Scientist: What surface does this minibinder cover on its target, a bacterial GTP cyclohydrolase 1 type 2 homolog?

The target sequence is MNVSELLNIINALVPIEYAFEDDYVGITIGSKQSEVKGIVVGHELEKSLLKYCNDKNINTVISYHPPSFKKVLEDDDTETVIPEIITKEFMDNQINVITLHTAQDVCEGGNADTLVEIFNLKNTKTFAHTFGNFGAGRIGEIKGMSNDEFKKLVEYKLNTNSIRTNEYFDNLKEINKIAILPGSGTQFIDEILQEVDVFVTGDISHRYLLKADDANIGLLQVGHITTEIPGMKKFVENLNKALNQELEYLYKDFYE

The starting binder is MRPLTDDDRPEVRELVEKYARRFPEFAADSDDGFTSQVAYDVAKELAERGYDRRQARRRLIFDF

This is the structural model for those sequences.
Amino acid sequence: MNVSELLNIINALVPIEYAFEDDYVGITIGSKQSEVKGIVVGHELEKSLLKYCNDKNINTVISYHPPSFKKVLEDDDTETVIPEIITKEFMDNQINVITLHTAQDVCEGGNADTLVEIFNLKNTKTFAHTFGNFGAGRIGEIKGMSNDEFKKLVEYKLNTNSIRTNEYFDNLKEINKIAILPGSGTQFIDEILQEVDVFVTGDISHRYLLKADDANIGLLQVGHITTEIPGMKKFVENLNKALNQELEYLYKDFYE
Amino acid sequence: MRPLTDDDRPEVRELVEKYARRFPEFAADSDDGFTSQVAYDVAKELAERGYDRRQARRRLIFDF
Repeated sequence: MNVSELLNIINALVPIEYAFEDDYVGITIGSKQSEVKGIVVGHELEKSLLKYCNDKNINTVISYHPPSFKKVLEDDDTETVIPEIITKEFMDNQINVITLHTAQDVCEGGNADTLVEIFNLKNTKTFAHTFGNFGAGRIGEIKGMSNDEFKKLVEYKLNTNSIRTNEYFDNLKEINKIAILPGSGTQFIDEILQEVDVFVTGDISHRYLLKADDANIGLLQVGHITTEIPGMKKFVENLNKALNQELEYLYKDFYE
Repeated sequence: MRPLTDDDRPEVRELVEKYARRFPEFAADSDDGFTSQVAYDVAKELAERGYDRRQARRRLIFDF
């Protein structure tokens, strides 16, 4: 099969149009007409994934994170886009890349929905919308519990002990309603004002911890890819069934 | 906002050529620059010209 045929199979599982408009999804390296000789799923392009591809004669990566490029502003104010070092290495090895990114976060049964299942959220709704009722975030109800019980639940369910909280969270007595957003979601905090007790997401800056205190929202930070791995594992299971294969999923989590 | 249709292919081709020049590392063996990076830029400019941005990006990725 070629890359275009593989993209169509992936699109049936993870509709690429569900991604945010300003996101880089679909064929991010390579061409539609390239032959697929071997497939691996990787969270992002990095050196150990490249070594795996070369060792196994794999020429096609399905990535969650898009490949890294940098913009160079020319003297006439035009922009040239060039690959970062790791991206160029994949290109030089003629490896095709199909990227899911926010399409996987948003889609039915994707990363956000997987977190709904993990936390057994009830009466859920979406936020951080892409179009219609599709979005990267979920608001839902949990069984009421203390802040300490909720921290332990998150640590257990996401298999992590790398969490951080704001002052408002540390003073909460009972948590009944939460917002979740895979990866880094603090830019969407204004959408959940007065709607939840706690917001669970990654990459929370000092400024956003203070903003959430001011807004009476508890913040619970987890590792960025910690929230993305469970849904990606489900994607790999579904892709393996669709292709009748046993594809590997490779990732490097510095915060496990 | 209007949909991108097959009648718009000449306009799309011109924009693809414009934005593909920004990606010199892609040019030789891609589908004439129809990577997601070029599709993103072309769809953004089509939106400035009155097209439905999301529908246009889908057409660029799959059909063009």

Colleague: It covers a long, partly acidic loop and neighbouring helices and strands. All structures and binding effects here come from computer models, with nothing measured.

Scientist: Does S36F make it a better or worse binder?

Colleague: Worse, by prediction. Binder S36, in helix 3, forms a backbone hydrogen bond with target I27. Phenylalanine touches target Y24, T28 and F69 but loses that bond, perhaps because its bulk holds the backbones apart.

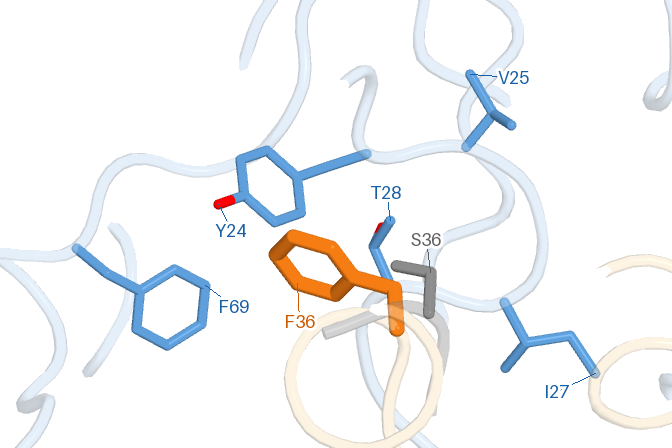
S36F, with the old side chain gray, the new one orange, and target Y24, I27, T28 and F69 blue. The close-ups each come from a single predicted structure, whose polar contacts are dashed; the discussion ignores those that don't recur across predictions.

Scientist: Does P24Q improve complementarity?

Colleague: No, predicted binding worsens. The helix 2 proline rests against target T80, whereas glutamine finds no lasting partner. The rigid ring may also help shape the start of that helix.

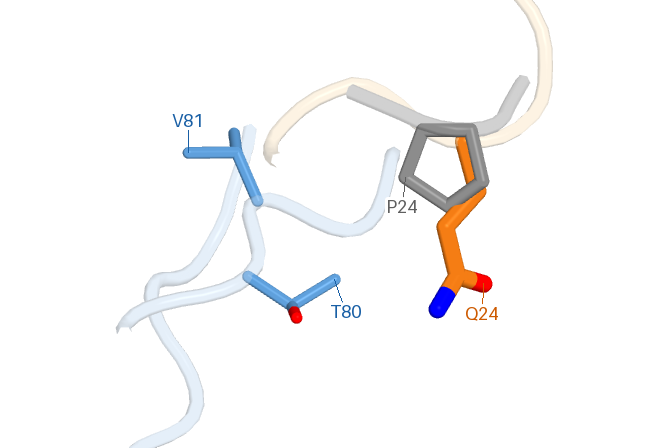
P24Q beside target T80 and V81.

Scientist: I'm considering ordering the R53P mutant. Does it bind better or worse?

Colleague: Worse; expected binding drops. Binder R53, in helix 4, forms a salt bridge with target E21. Proline loses it and probably distorts the helix, since binder R54 and R57 also release the backbone of target A19.

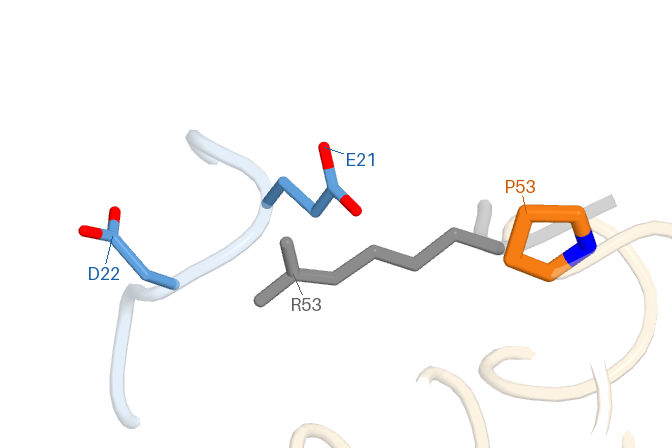
R53P beside target E21 and D22.

Scientist: Does F62Q improve recognition of the target?

Colleague: No, predicted recognition worsens. The helix 4 phenylalanine lies against target L7, N11 and I16. Glutamine offers only a hydrogen bond to N11, apparently poor compensation on this largely hydrophobic patch.

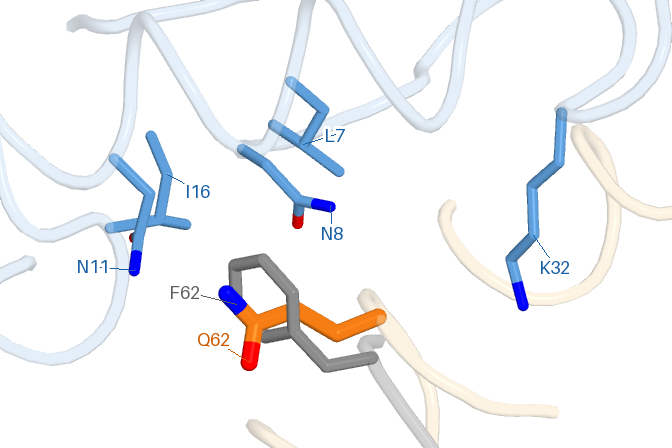
F62Q with target L7, N11 and I16.

Scientist: Does Y40V tighten or loosen the modelled complex?

Colleague: It tightens it greatly. In helix 3, valine keeps tyrosine's contacts with target D22 and Y24 but leaves E21. Binder T35 now meets target T28, and binder R58 settles against target E17, so the smaller side chain may let the binder seat more closely. This becomes the best design so far.

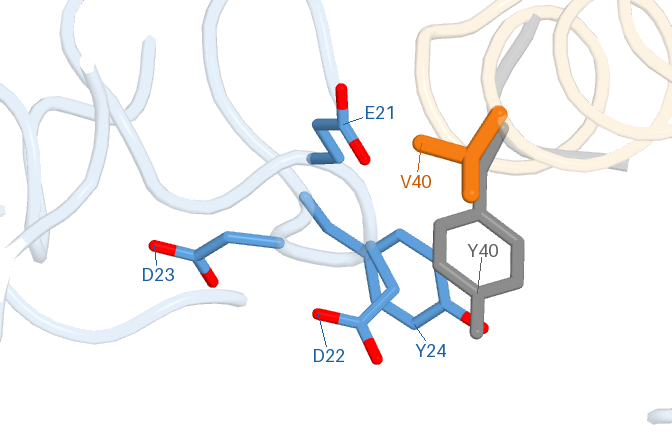
Y40V with target E21, D22 and Y24.

Scientist: Does adding S36A make a better or worse binder?

Colleague: A better one, the model predicts. Alanine gives up the hydrogen bond serine now makes to the backbone of target V25, keeps the backbone bond to I27, and nestles against Y24, V25 and T28. A methyl group seems to fit where phenylalanine is too large. Y40V+S36A is now the best design so far.

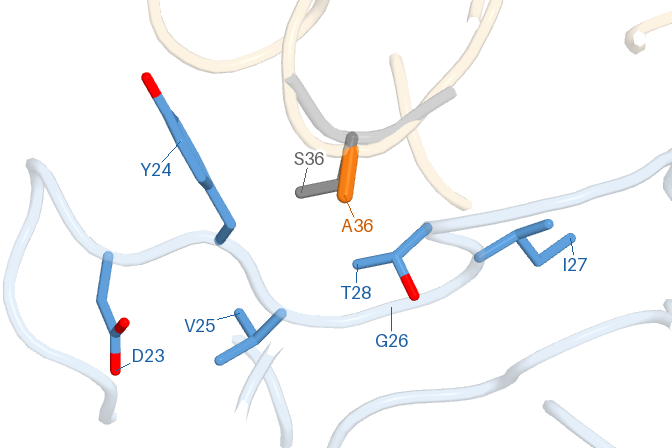
S36A with target Y24, V25, I27 and T28.

Scientist: On that design, does F23L improve the fit?

Colleague: No, computed binding worsens. Either residue in this binder loop touches target V81, but binder Q37 loses its hold on target T28. The local contacts don't explain the result.

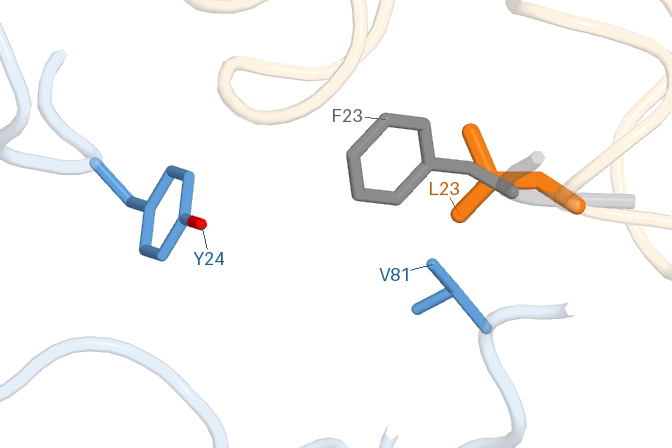
F23L near target Y24 and V81.

Scientist: If I order R58Q, should I expect better or worse binding?

Colleague: Neither; the prediction is about the same. In helix 4, glutamine stays against target E17 and replaces arginine's salt bridge with a hydrogen bond to its backbone. The charge seems dispensable, though R58 stays.

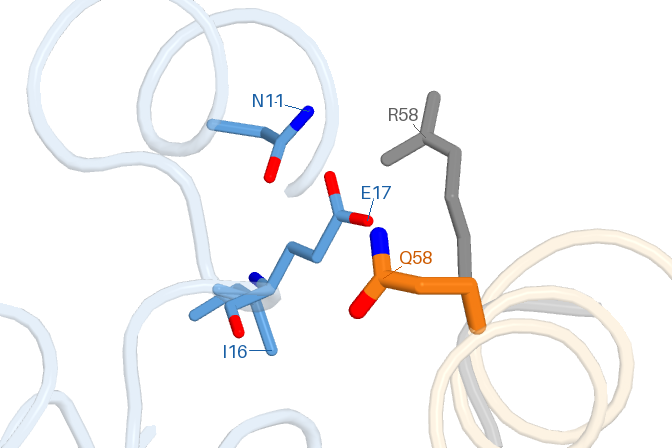
R58Q near target I16 and E17.

Scientist: Does E25Y+D31Y improve recognition?

Colleague: No, predicted recognition declines. In helix 2, Y25 spreads over target I82, P83, K88 and M91 but forfeits glutamate's salt bridge to K88. In the following loop, Y31 loses aspartate's hydrogen bond to target S31. This mutant alone can't apportion the blame.

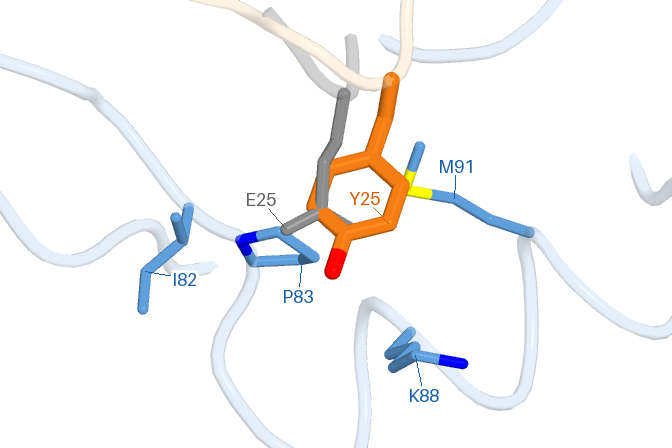
E25Y with target I82, P83, K88 and M91.

Scientist: Does F64Y tighten or loosen the complex?

Colleague: It loosens the modelled complex. The binder's last residue only grazes target K32 with either ring. Contacts shift elsewhere, with binder D29 leaving target G30 and M91, but nothing local explains why.

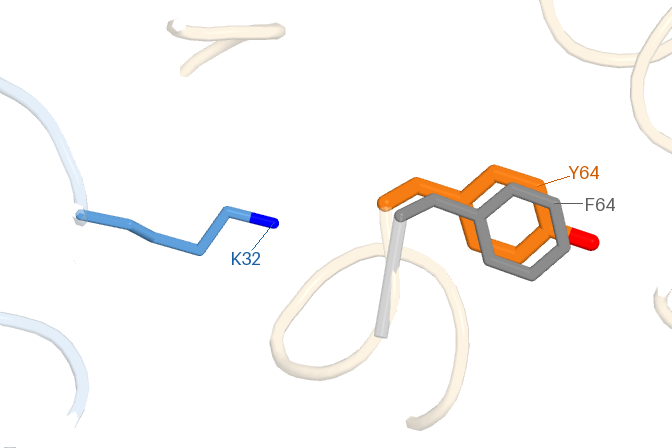
F64Y beside target K32.

Scientist: How would you assess T35I, better or worse?

Colleague: A worse binder in the model. This loop threonine skims target I27 and T28, and isoleucine adds only a brush with G30. The cost may be indirect, as binder F26 loses contact with target P83 and T87.

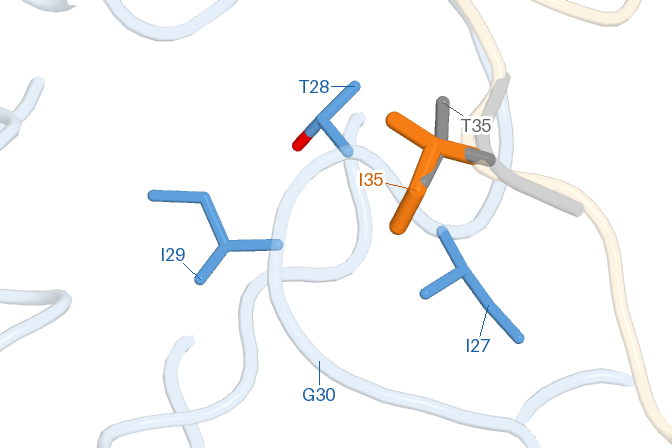
T35I near target I27, T28 and G30.

Scientist: Does F26R improve complementarity?

Colleague: No, predicted binding weakens. Binder F26, in helix 2, sits among target F69, P83, T87 and M91. Arginine makes no stable contact, presumably because its charge is ill suited to this mostly nonpolar patch.

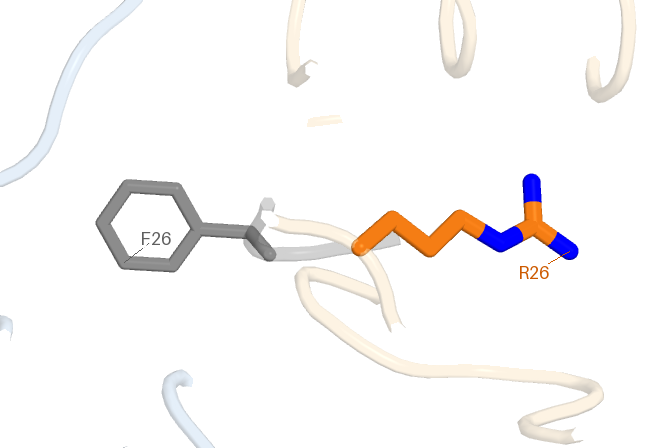
F26R, with the old binder laid onto the new pose.

Scientist: Is Q37P worth ordering for better binding?

Colleague: No, expected binding drops. Binder Q37 touches target Y24 and T28 and hydrogen bonds to the T28 backbone. Proline retains only the Y24 contact and may also strain helix 3.

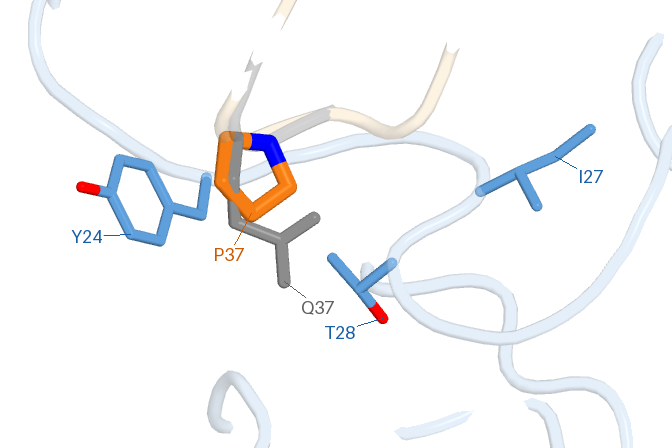
Q37P with target Y24 and T28.

Scientist: Does F26Y improve recognition?

Colleague: No, computed recognition worsens. Tyrosine still meets target F69 and M91 but loses P83 and T87. Together with arginine, this suggests the patch disfavors added polarity or length, even a hydroxyl.

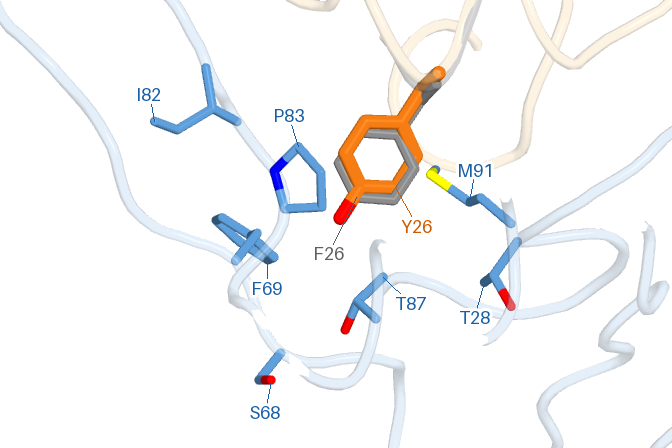
F26Y among target F69, P83, T87 and M91.

Scientist: Does S30Q tighten or loosen the modelled complex?

Colleague: It loosens it. This loop position trades a glancing contact with target G30 for one with S31. Binder F26 and D29 both lose contacts, so the longer side chain may disturb its neighbours.

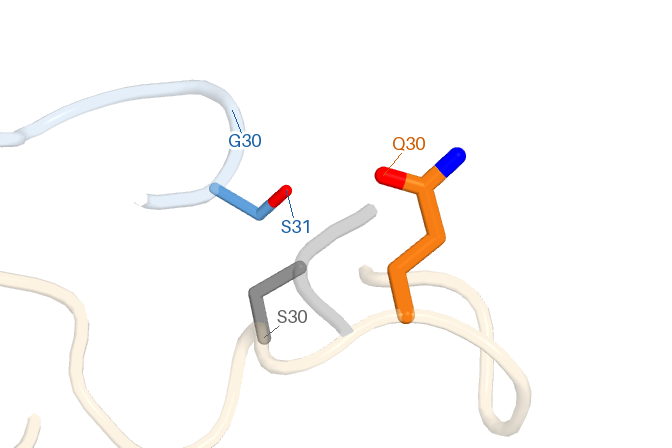
S30Q near target G30 and S31.

Scientist: Does E25Y alone make a better or worse binder?

Colleague: Worse, by prediction. Tyrosine lies against target I82, P83 and M91, but the K88 salt bridge disappears and binder F26 slips off target P83 and T87. Extra packing apparently cannot repay those losses, even with binder D31 intact.

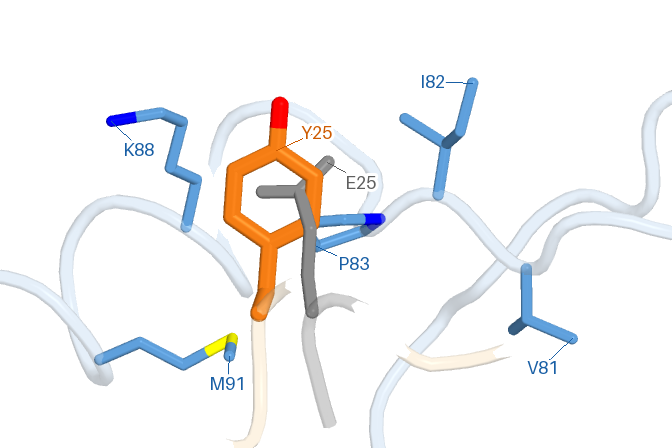
E25Y beside target I82, P83, K88 and M91.

Scientist: Does D29L+F62L improve complementarity over the best design so far, still Y40V+S36A?

Colleague: Yes, predicted binding improves. In helix 2, L29 loses aspartate's hydrogen bond to the backbone of target G30 but stays against M91, a natural partner for leucine. L62 preserves the contacts with target L7, N11 and I16, while binder R57 and R58 newly reach I16. Both substitutions are kept, and neither can be credited alone.

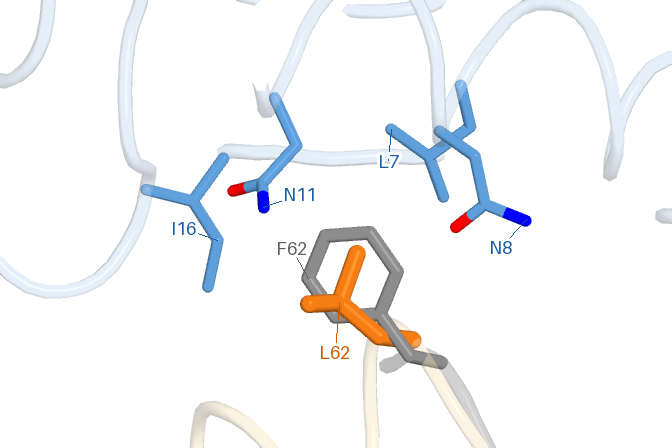
F62L with target L7, N11 and I16.

Scientist: Which design is best overall?

Colleague: Y40V+S36A+D29L+F62L, predicted to bind far better than the start, with a confidently modelled interface.

Its sequence is MRPLTDDDRPEVRELVEKYARRFPEFAALSDDGFTAQVAVDVAKELAERGYDRRQARRRLILDF

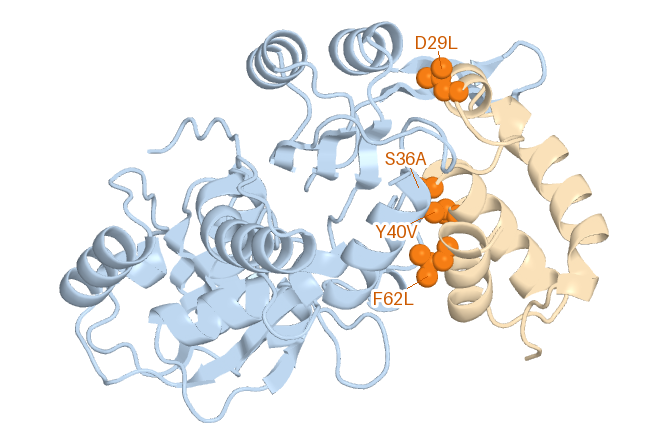
The final complex, with the target pale blue, the binder pale orange and the substituted side chains as orange spheres.

Scientist: So what does this target want from a binder?

Colleague: The predictions favor small nonpolar side chains against the target's long loop: alanine at binder position 36, preserving the backbone bond to target I27, and valine at 40. They favor phenylalanine at 26 for the patch around target F69 and M91, and a hydrophobic residue at 62 facing target L7 and I16, with leucines at 29 and 62 doing well together.

They also favor keeping binder F23 and P24 by the target strand, Q37 for the backbone of target T28, and E25 and R53 for salt bridges to target K88 and E21. Binder R54 and R57 hydrogen bond to the target backbone, though no mutant tests them, while position 58 tolerates glutamine. They disfavor aromatic bulk at 25, 36 and 40, proline at 37 and 53, and added polarity at 26 and 62. Even the lightly engaged positions 30, 35 and 64 fare better with their original residues than with the replacements tried.